# Editing a nanobody against a Listeria DUF3116 protein

The target is a DUF3116 domain-containing protein from Listeria.

Target sequence: MERPTEAVIYQILSRTEDANATMDHLMYERMSFPGAKSFTKNQLLFAVYWLEENEFVFRSTDGRTTRYFRTTKGNAKLAETERIHLNMTK

Starting nanobody, numbered sequentially along the chain: DVQLVESGGGLVQAGGSLRLSCAASGFTFDKGLMYWGRQAPGKGREWVSGIYLSTGVTAYASSVKGRFTISRDNAKNTLYLQMNNLKPEDTALYYCVKVKGGRGVAGLDDDALGYWGQGTQVTVSS

Backbone model:
Amino acid sequence: MERPTEAVIYQILSRTEDANATMDHLMYERMSFPGAKSFTKNQLLFAVYWLEENEFVFRSTDGRTTRYFRTTKGNAKLAETERIHLNMTK
Amino acid sequence: DVQLVESGGGLVQAGGSLRLSCAASGFTFDKGLMYWGRQAPGKGREWVSGIYLSTGVTAYASSVKGRFTISRDNAKNTLYLQMNNLKPEDTALYYCVKVKGGRGVAGLDDDALGYWGQGTQVTVSS
Repeated sequence: MERPTEAVIYQILSRTEDANATMDHLMYERMSFPGAKSFTKNQLLFAVYWLEENEFVFRSTDGRTTRYFRTTKGNAKLAETERIHLNMTK
Repeated sequence: DVQLVESGGGLVQAGGSLRLSCAASGFTFDKGLMYWGRQAPGKGREWVSGIYLSTGVTAYASSVKGRFTISRDNAKNTLYLQMNNLKPEDTALYYCVKVKGGRGVAGLDDDALGYWGQGTQVTVSS
């Protein structure tokens, strides 16, 4: 499974602050990610799966809606990617 | 034979604290996911907090972040929920769940995805 870029990790994790991060919301928001011309729904699914496999997010479902909760490890990863993101914009 | 037995609930004044326990048997605390859920009277089930058993990595619903702490003691095969600064809206039946399979899905509405305890009642008076 291919590792997502740090930019993609940042964009996903920054949107999992609260229980409101649903798969449908992330699918919509991906169109705003840097480099979105080539960022497909399948690439988003792989990225989310990779984040889950590494315990950066905790998936929960109520049978209708899947939500993603950032874990303590995910909080640390977000902080790391945020520093990288800010440096890349300078 | 997976069994989960919650304890530690009770009646407490707003601002108080309780520590819930979930005694587990029938599996080892070495992989997979466990979580606490709750159900208030007349409301649907709410996911509260989860933990990856192998690493101890945790997650919290925003409504409890900073007030509740999930933990486990692998030697005792027990999951805990420390609840501080309790509010009347925390009143609910609290239950623990062991997620079936190795990864990633905590199901609030699908008993086939987890083993469930019977729950312990927490009542917070104003």

All structures and binding outcomes here are predictions from computed models of the complex, not measurements.

## CDR3 and CDR2 along the target's strands

The modeled complex suggests that Ala106Ser leaves binding about as it is in the starting design, our first baseline. Ala106, in the binder's CDR3, packs against target Phe58 and forms a backbone hydrogen bond with target Thr61. With serine, the pose shifts and this position has no stable partner. The contacts do not explain why that costs so little. The baseline stays.

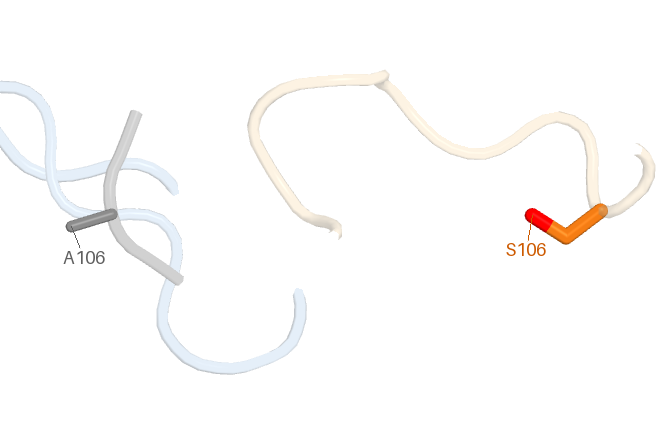
Ala106Ser, with the old binder laid onto the new pose, shows the old side chain in gray and the new in orange, while target residues, blue in these close-ups, are too distant to draw. Only one of the repeated predictions is pictured each time, with dashes for its possible hydrogen bonds; only those that persist from model to model count as bonds in the text.

The next variant carries Thr58Leu + Gly107Arg, and the predicted outcome is an improvement. In CDR2, Leu58 keeps the backbone pairing with target Thr72 and adds a hydrogen bond from its backbone to that residue. In CDR3, Arg107 rests on target Thr61, which glycine only grazed. Binder Ser62, Ala106 and Asp109 also gain packing on target Asp18, Ser60 and Gly63, respectively. Either edit could be responsible, and both enter the baseline.

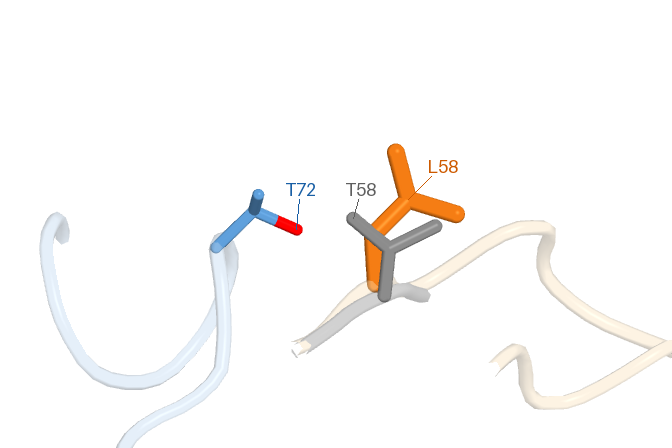
Thr58Leu beside target Thr72.

With Ala59Asp + Leu108Phe, the binder is expected to bind far less tightly. No reliable pose emerges, so we can reason only from the old contacts. Binder Ala59 sits against target Phe58 and Thr71, where a carboxylate would probably be poorly solvated. Binder Leu108 pairs its backbone with target Thr61, and a rigid ring might disturb that geometry. Neither edit is kept.

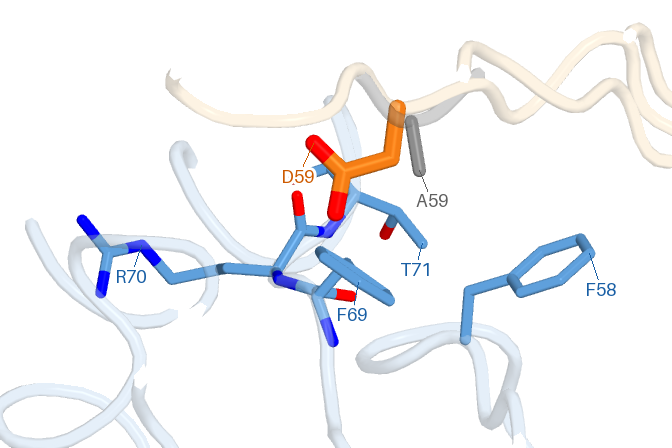
Ala59Asp, laid onto the earlier pose, near target Phe58, Phe69, Arg70 and Thr71.

## CDR2 and the surface around target Glu55

For Val57Ala, predicted binding improves on the baseline. Binder Val57 packs against target Thr71 and Lys73, whereas alanine only brushes that surface. Its neighbors gain: binder Tyr52 reaches target Thr71, Ser54 hydrogen-bonds to target Glu55, and Ala59 meets target Phe69. Binder Thr55 and Ala106 lose some packing, but the smaller side chain seems to let CDR2 settle better overall. Ala57 joins the baseline.

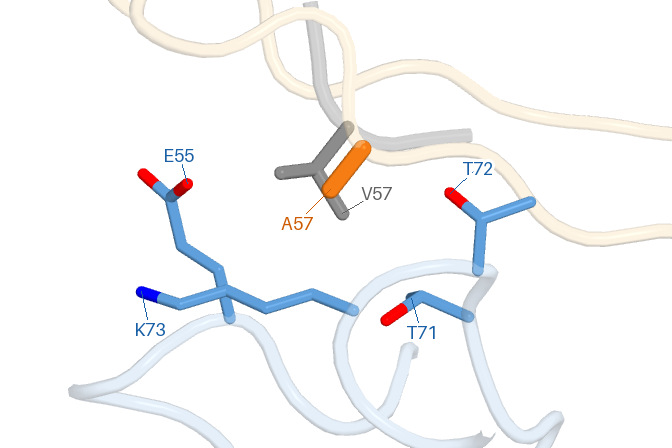
Val57Ala among target Glu55, Thr71, Thr72 and Lys73.

Modeling suggests that Ser54Arg + Thr55Val greatly loosens binding. In the baseline, both binder hydroxyls hydrogen-bond to target Glu55. Arg54 forms a salt bridge instead, while Val55, shaped like threonine but lacking the hydroxyl, hardly reaches the glutamate. An exposed salt bridge may be poor compensation for short, well-placed hydrogen bonds, though the edits cannot be judged separately. The baseline holds.

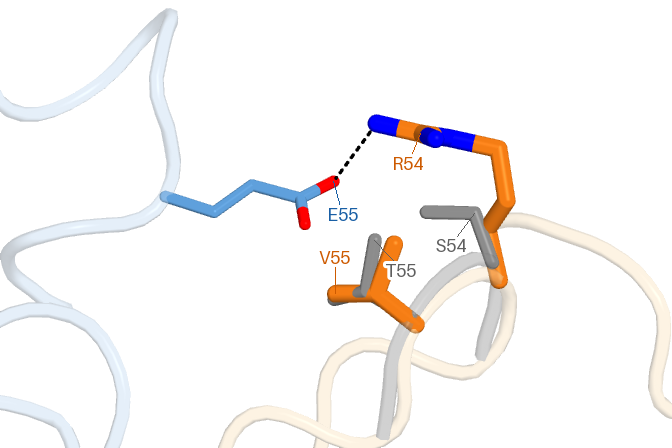
Ser54Arg + Thr55Val beside target Glu55.

The binder next receives Thr55Leu + Arg103Leu, and the computed result is a steep decline. The model cannot place this variant with confidence. Leucine cannot replace the hydrogen bond from binder Thr55 to target Glu55. Arg103, in CDR3, only skims target Tyr49, although its charge might suit the nearby glutamates. Both edits are dropped.

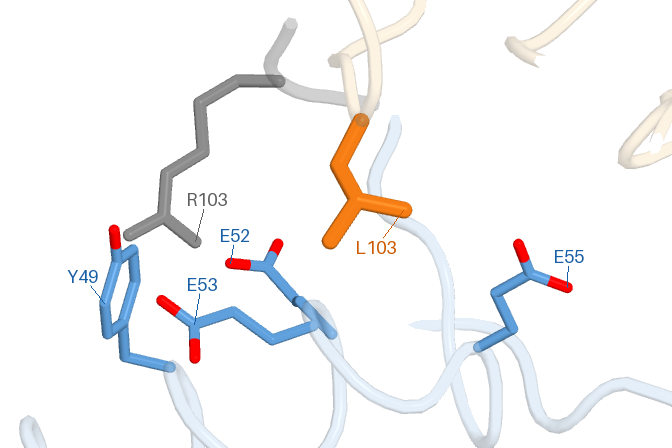
Arg103Leu near target Tyr49, Glu52, Glu53 and Glu55.

With Tyr52Arg + Leu108Met, expected binding is much weaker, and the pose is uncertain. Binder Tyr52 packs against target Glu55, Phe58 and Thr71 and hydrogen-bonds to the backbone of target Val57. Flexible arginine is unlikely to reproduce that fit. Methionine is a milder replacement for binder Leu108, which lies on target Thr61 and Asp62, but this pair cannot apportion the loss. The baseline is unchanged.

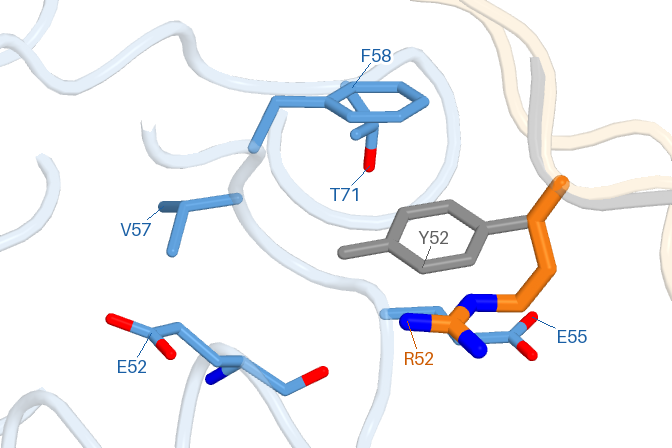
Tyr52Arg, laid onto the earlier pose, near target Glu52, Glu55, Val57, Phe58 and Thr71.

For Thr55Ser + Ala57Thr, predicted binding deteriorates. Binder Ser55 retains the hydrogen bond to target Glu55, and Thr57 adds its own while packing on target Thr71 and Lys73. However, the pose shifts: binder Ser54 loses its bond to target Glu55, and Tyr52 and Leu58 lose packing on target Thr71 and Thr72. Bulk at position 57 may win local contacts at its neighbors' expense. The variant is set aside.

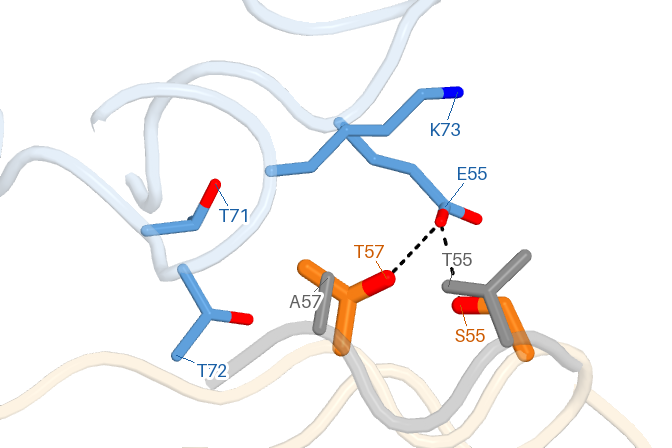
Thr55Ser + Ala57Thr with target Glu55, Thr71, Thr72 and Lys73.

## Backbone contacts and the patch at target Phe58

The model suggests that Leu58Gln + Asp109Leu weakens binding sharply. It offers no trustworthy pose. Binder Leu58 both hydrogen-bonds to and packs on target Thr72, and glutamine could keep the backbone bonds while packing less well. Binder Asp109 accepts a hydrogen bond from the backbone of target Gly63, which a leucine side chain cannot do. Neither edit carries forward.

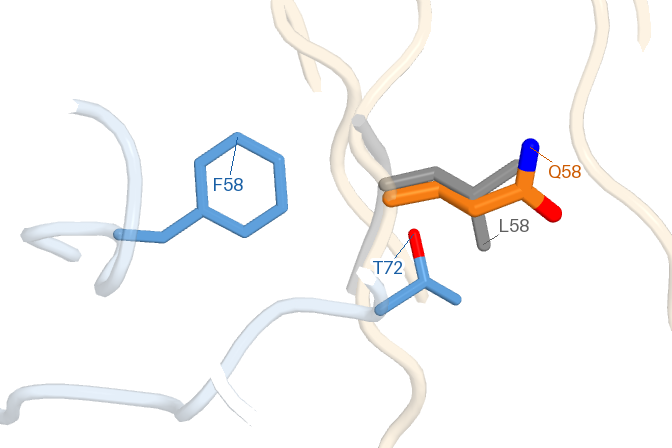
Leu58Gln near target Phe58 and Thr72.

Another variant introduces Tyr52Phe + Ala57Val, and the predicted outcome is a decline. Binder Phe52 still packs on target Glu55 and Phe58, but loses target Thr71 and, lacking a hydroxyl, the bond to target Val57. Restoring binder Val57 undoes the Ser54 and Ala59 contacts gained with alanine. Binder Lys65 also nears the like charge of target Arg70. Since valine already fared worse than alanine, the hydroxyl's own value remains unclear. The baseline stands.

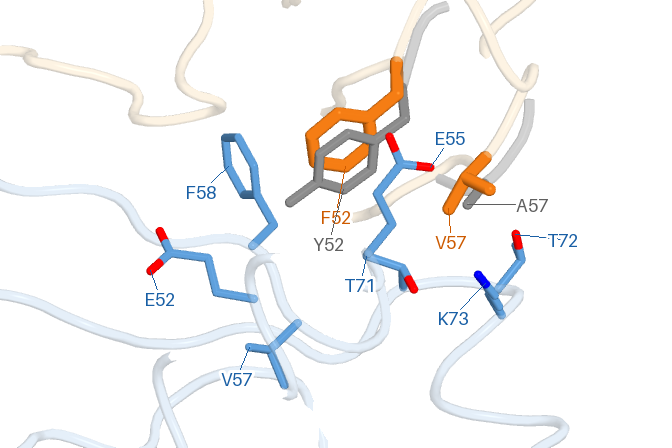
Tyr52Phe + Ala57Val near target Glu55, Val57, Phe58, Thr71 and Lys73.

With Leu108Pro + Asp109Tyr, the binder is expected to hold far more weakly, and no dependable pose is found. Proline has no amide hydrogen and constrains the chain, so it could disrupt the backbone pairing of binder Leu108 with target Thr61. Tyrosine replaces the compact carboxylate that reaches target Gly63. Either could unseat CDR3, and both are discarded.

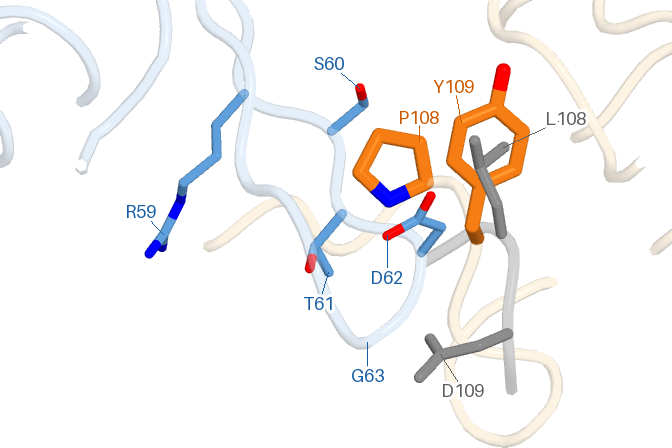
Leu108Pro + Asp109Tyr, laid onto the earlier pose, along target Arg59 to Gly63.

For Gly50Asp, predicted binding falls far below the baseline, with no convincing pose. Binder Gly50, at the start of CDR2, makes only glancing contact with target Phe58. Its lack of a side chain probably leaves room for that ring, whereas aspartate brings both bulk and charge to a nonpolar spot. Glycine stays.

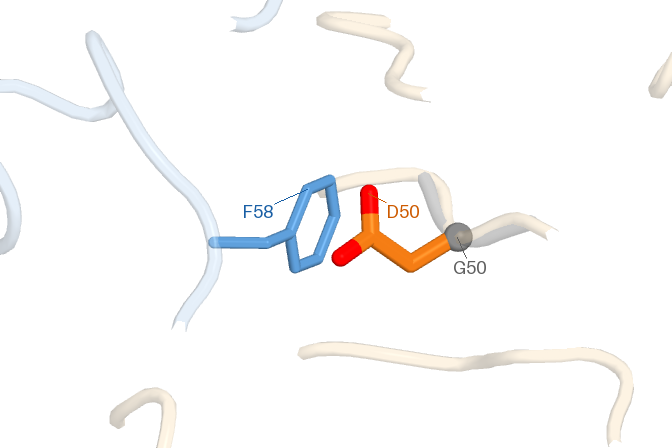
Gly50Asp, laid onto the earlier pose, beside target Phe58.

The modeled complex suggests that Leu33Ile + Ala106Ser tightens binding. In CDR1, Ile33 packs on target Phe58 just as leucine does. Binder Ser106 keeps the contacts alanine makes in this baseline: backbone bonds with target Arg59 and Thr61, and packing on target Ser60. These contacts do not explain the gain. Ala106Ser alone was neutral earlier, but in a different background, so isoleucine cannot take sole credit. Both edits enter the baseline.

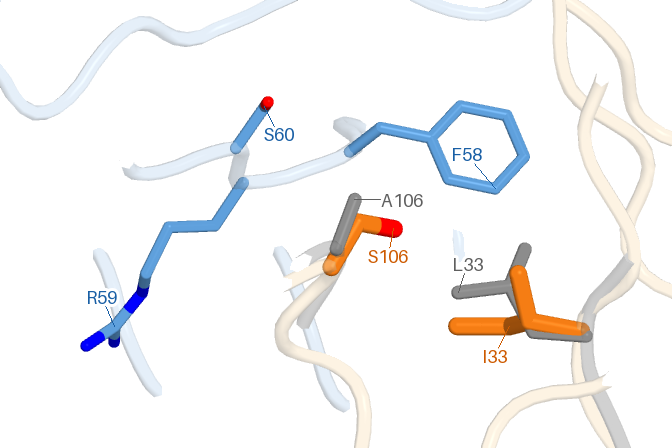
Leu33Ile + Ala106Ser with target Phe58, Arg59 and Ser60.

Tyr52Arg is now made alone, and the computed outcome is a large decline. The model settles on no clear pose. This edit is therefore damaging without Leu108Met. Even with target Glu55 nearby, positive charge apparently cannot replace a ring that packs on target Phe58 while presenting a hydroxyl to the backbone of target Val57. The binder keeps Tyr52.

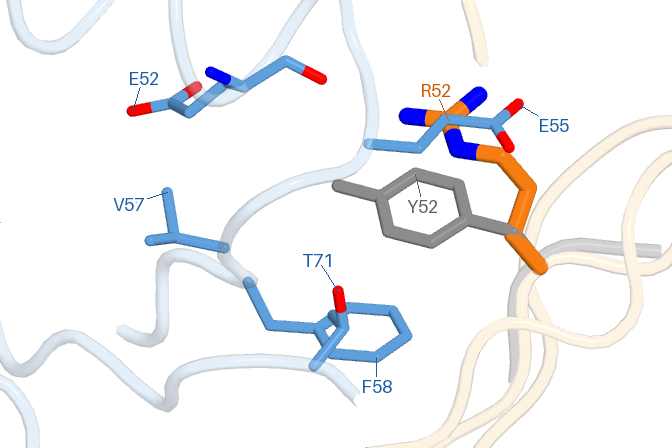
Tyr52Arg alone, laid onto the earlier pose, near target Glu52, Glu55, Val57, Phe58 and Thr71.

With Ile33Tyr + Ala59Leu, binding is expected to be far looser, and the variant cannot be placed reliably. Binder Ile33 and Ala59 both touch target Phe58, with Ala59 also against target Phe69 and Thr71. Both replacements are larger, so crowding is a plausible cause even though they suit a nonpolar surface chemically. Neither is retained.

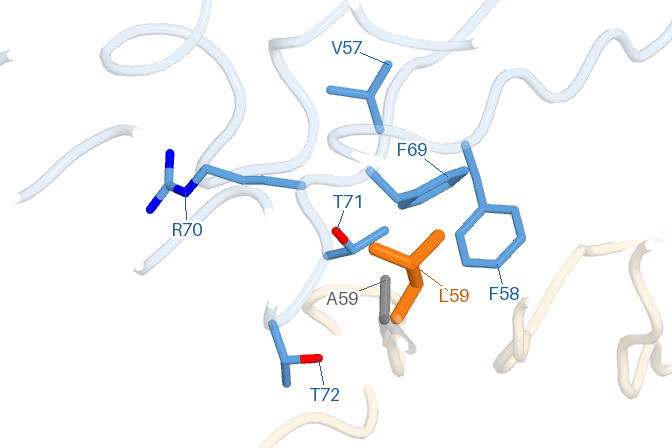
Ala59Leu, laid onto the earlier pose, near target Phe58, Phe69 and Thr71.

## The CDR3 strand pairing and the CDR2 turn

For Arg107Leu, predicted binding deteriorates. Binder Arg107 packs on target Thr61, but leucine only grazes target Arg59 and Thr61. The loss spreads along CDR3: Val105 leaves target Arg59, and Ser106 loses its backbone bond there and its packing on target Ser60. Arginine's long side chain may help hold the loop against the target strand, even without a salt bridge. It remains in the baseline.

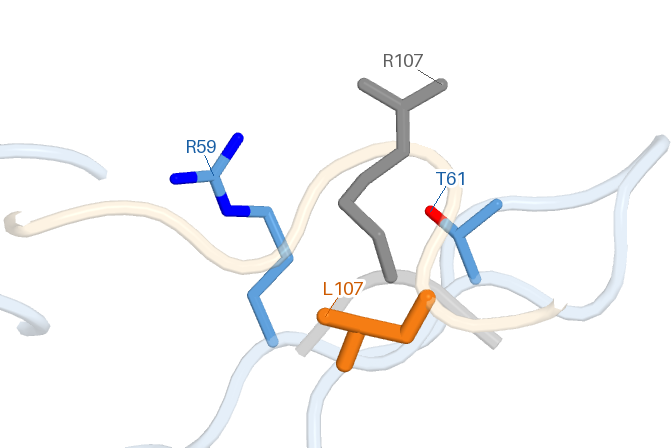
Arg107Leu near target Arg59 and Thr61.

Modeling suggests that Ala57Tyr + Ser106Asn loosens binding considerably. Binder Tyr57 packs on target Glu55 and Lys73, where alanine made light contact, but binder Ser54 loses its hydrogen bond to target Glu55, as with threonine or valine at 57. Binder Asn106 retains none of serine's contacts with target Arg59, Ser60 and Thr61. Both loops appear disturbed, and the baseline is kept.

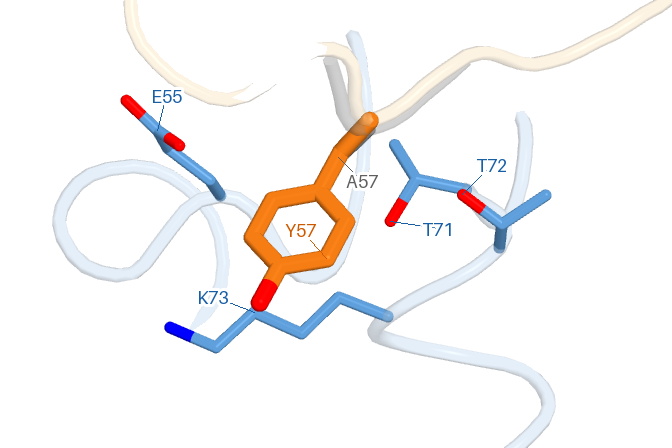
Ala57Tyr among target Glu55, Thr71, Thr72 and Lys73.

The binder is given Gly50Tyr + Asp109Asn, and the predicted result is a severe decline. No credible pose results. Tyrosine at binder position 50 probably crowds target Phe58, as aspartate may have. Asparagine could in principle preserve the bond from binder Asp109 to target Gly63, but its own effect is hidden in this pair. Both edits are left behind.

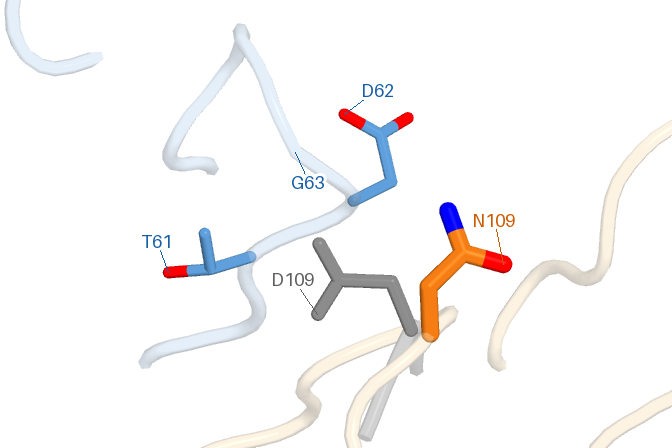
Asp109Asn, laid onto the earlier pose, near target Thr61, Asp62 and Gly63.

With Gly56Ala + Leu108Trp, the binder is expected to bind much less tightly. Binder Ala56, like glycine, just skims target Thr72. Binder Trp108 packs on target Met23, giving up leucine's backbone bond with target Thr61 and its packing on target Asp62. Binder Val105 and Ser106 also lose contacts with target Arg59 and Ser60. The large ring seems to draw CDR3 off the strand, though Ala56 may contribute. The baseline stays.

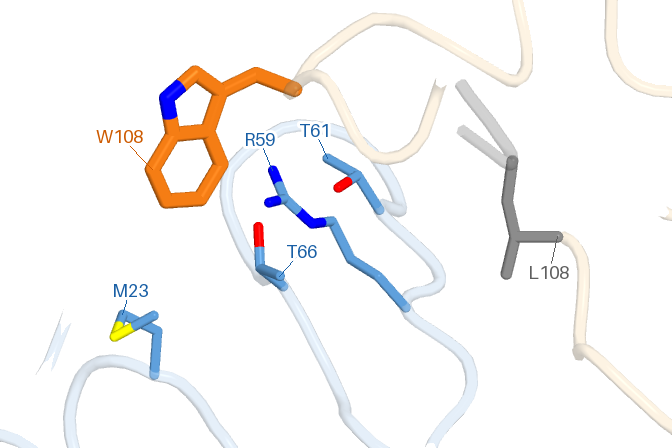
Leu108Trp, with the old binder laid onto the new pose, near target Met23, Arg59, Thr61 and Thr66.

## What the target wants from a binder

The best design carries Leu33Ile + Val57Ala + Thr58Leu + Ala106Ser + Gly107Arg. It is predicted to bind far better than the starting nanobody, with moderate confidence in the modeled interface.

Final sequence: DVQLVESGGGLVQAGGSLRLSCAASGFTFDKGIMYWGRQAPGKGREWVSGIYLSTGALAYASSVKGRFTISRDNAKNTLYLQMNNLKPEDTALYYCVKVKGGRGVSRLDDDALGYWGQGTQVTVSS

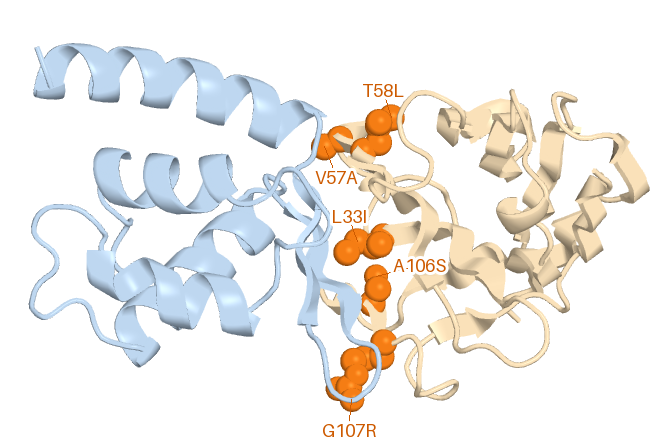
The final complex, with the target pale blue, the binder pale orange and side chains that differ from the start as orange spheres.

The predictions favor a close nonpolar fit around target Phe58. Binder Ile33, Tyr52, Ala59 and the unedited framework residue Trp47 supply it, while Gly50 appears to leave the necessary space. In CDR2, they favor small hydroxyl side chains at 54 and 55 for target Glu55, alanine at 57, and leucine at 58, whose backbone pairs with target Thr72.

In CDR3, they favor backbone pairing with target Arg59 and Thr61, supported by a small residue at 106, arginine at 107 and leucine at 108, with Asp109 reaching target Gly63. Many of these preferences rest on paired edits and remain tentative.

The predictions argue against bulk or charge at binder positions 50 and 59, arginine at 52, enlarging 57, and rings at 108. On this target, a new side-chain contact seems worth little if it displaces the hydrogen bonds around it.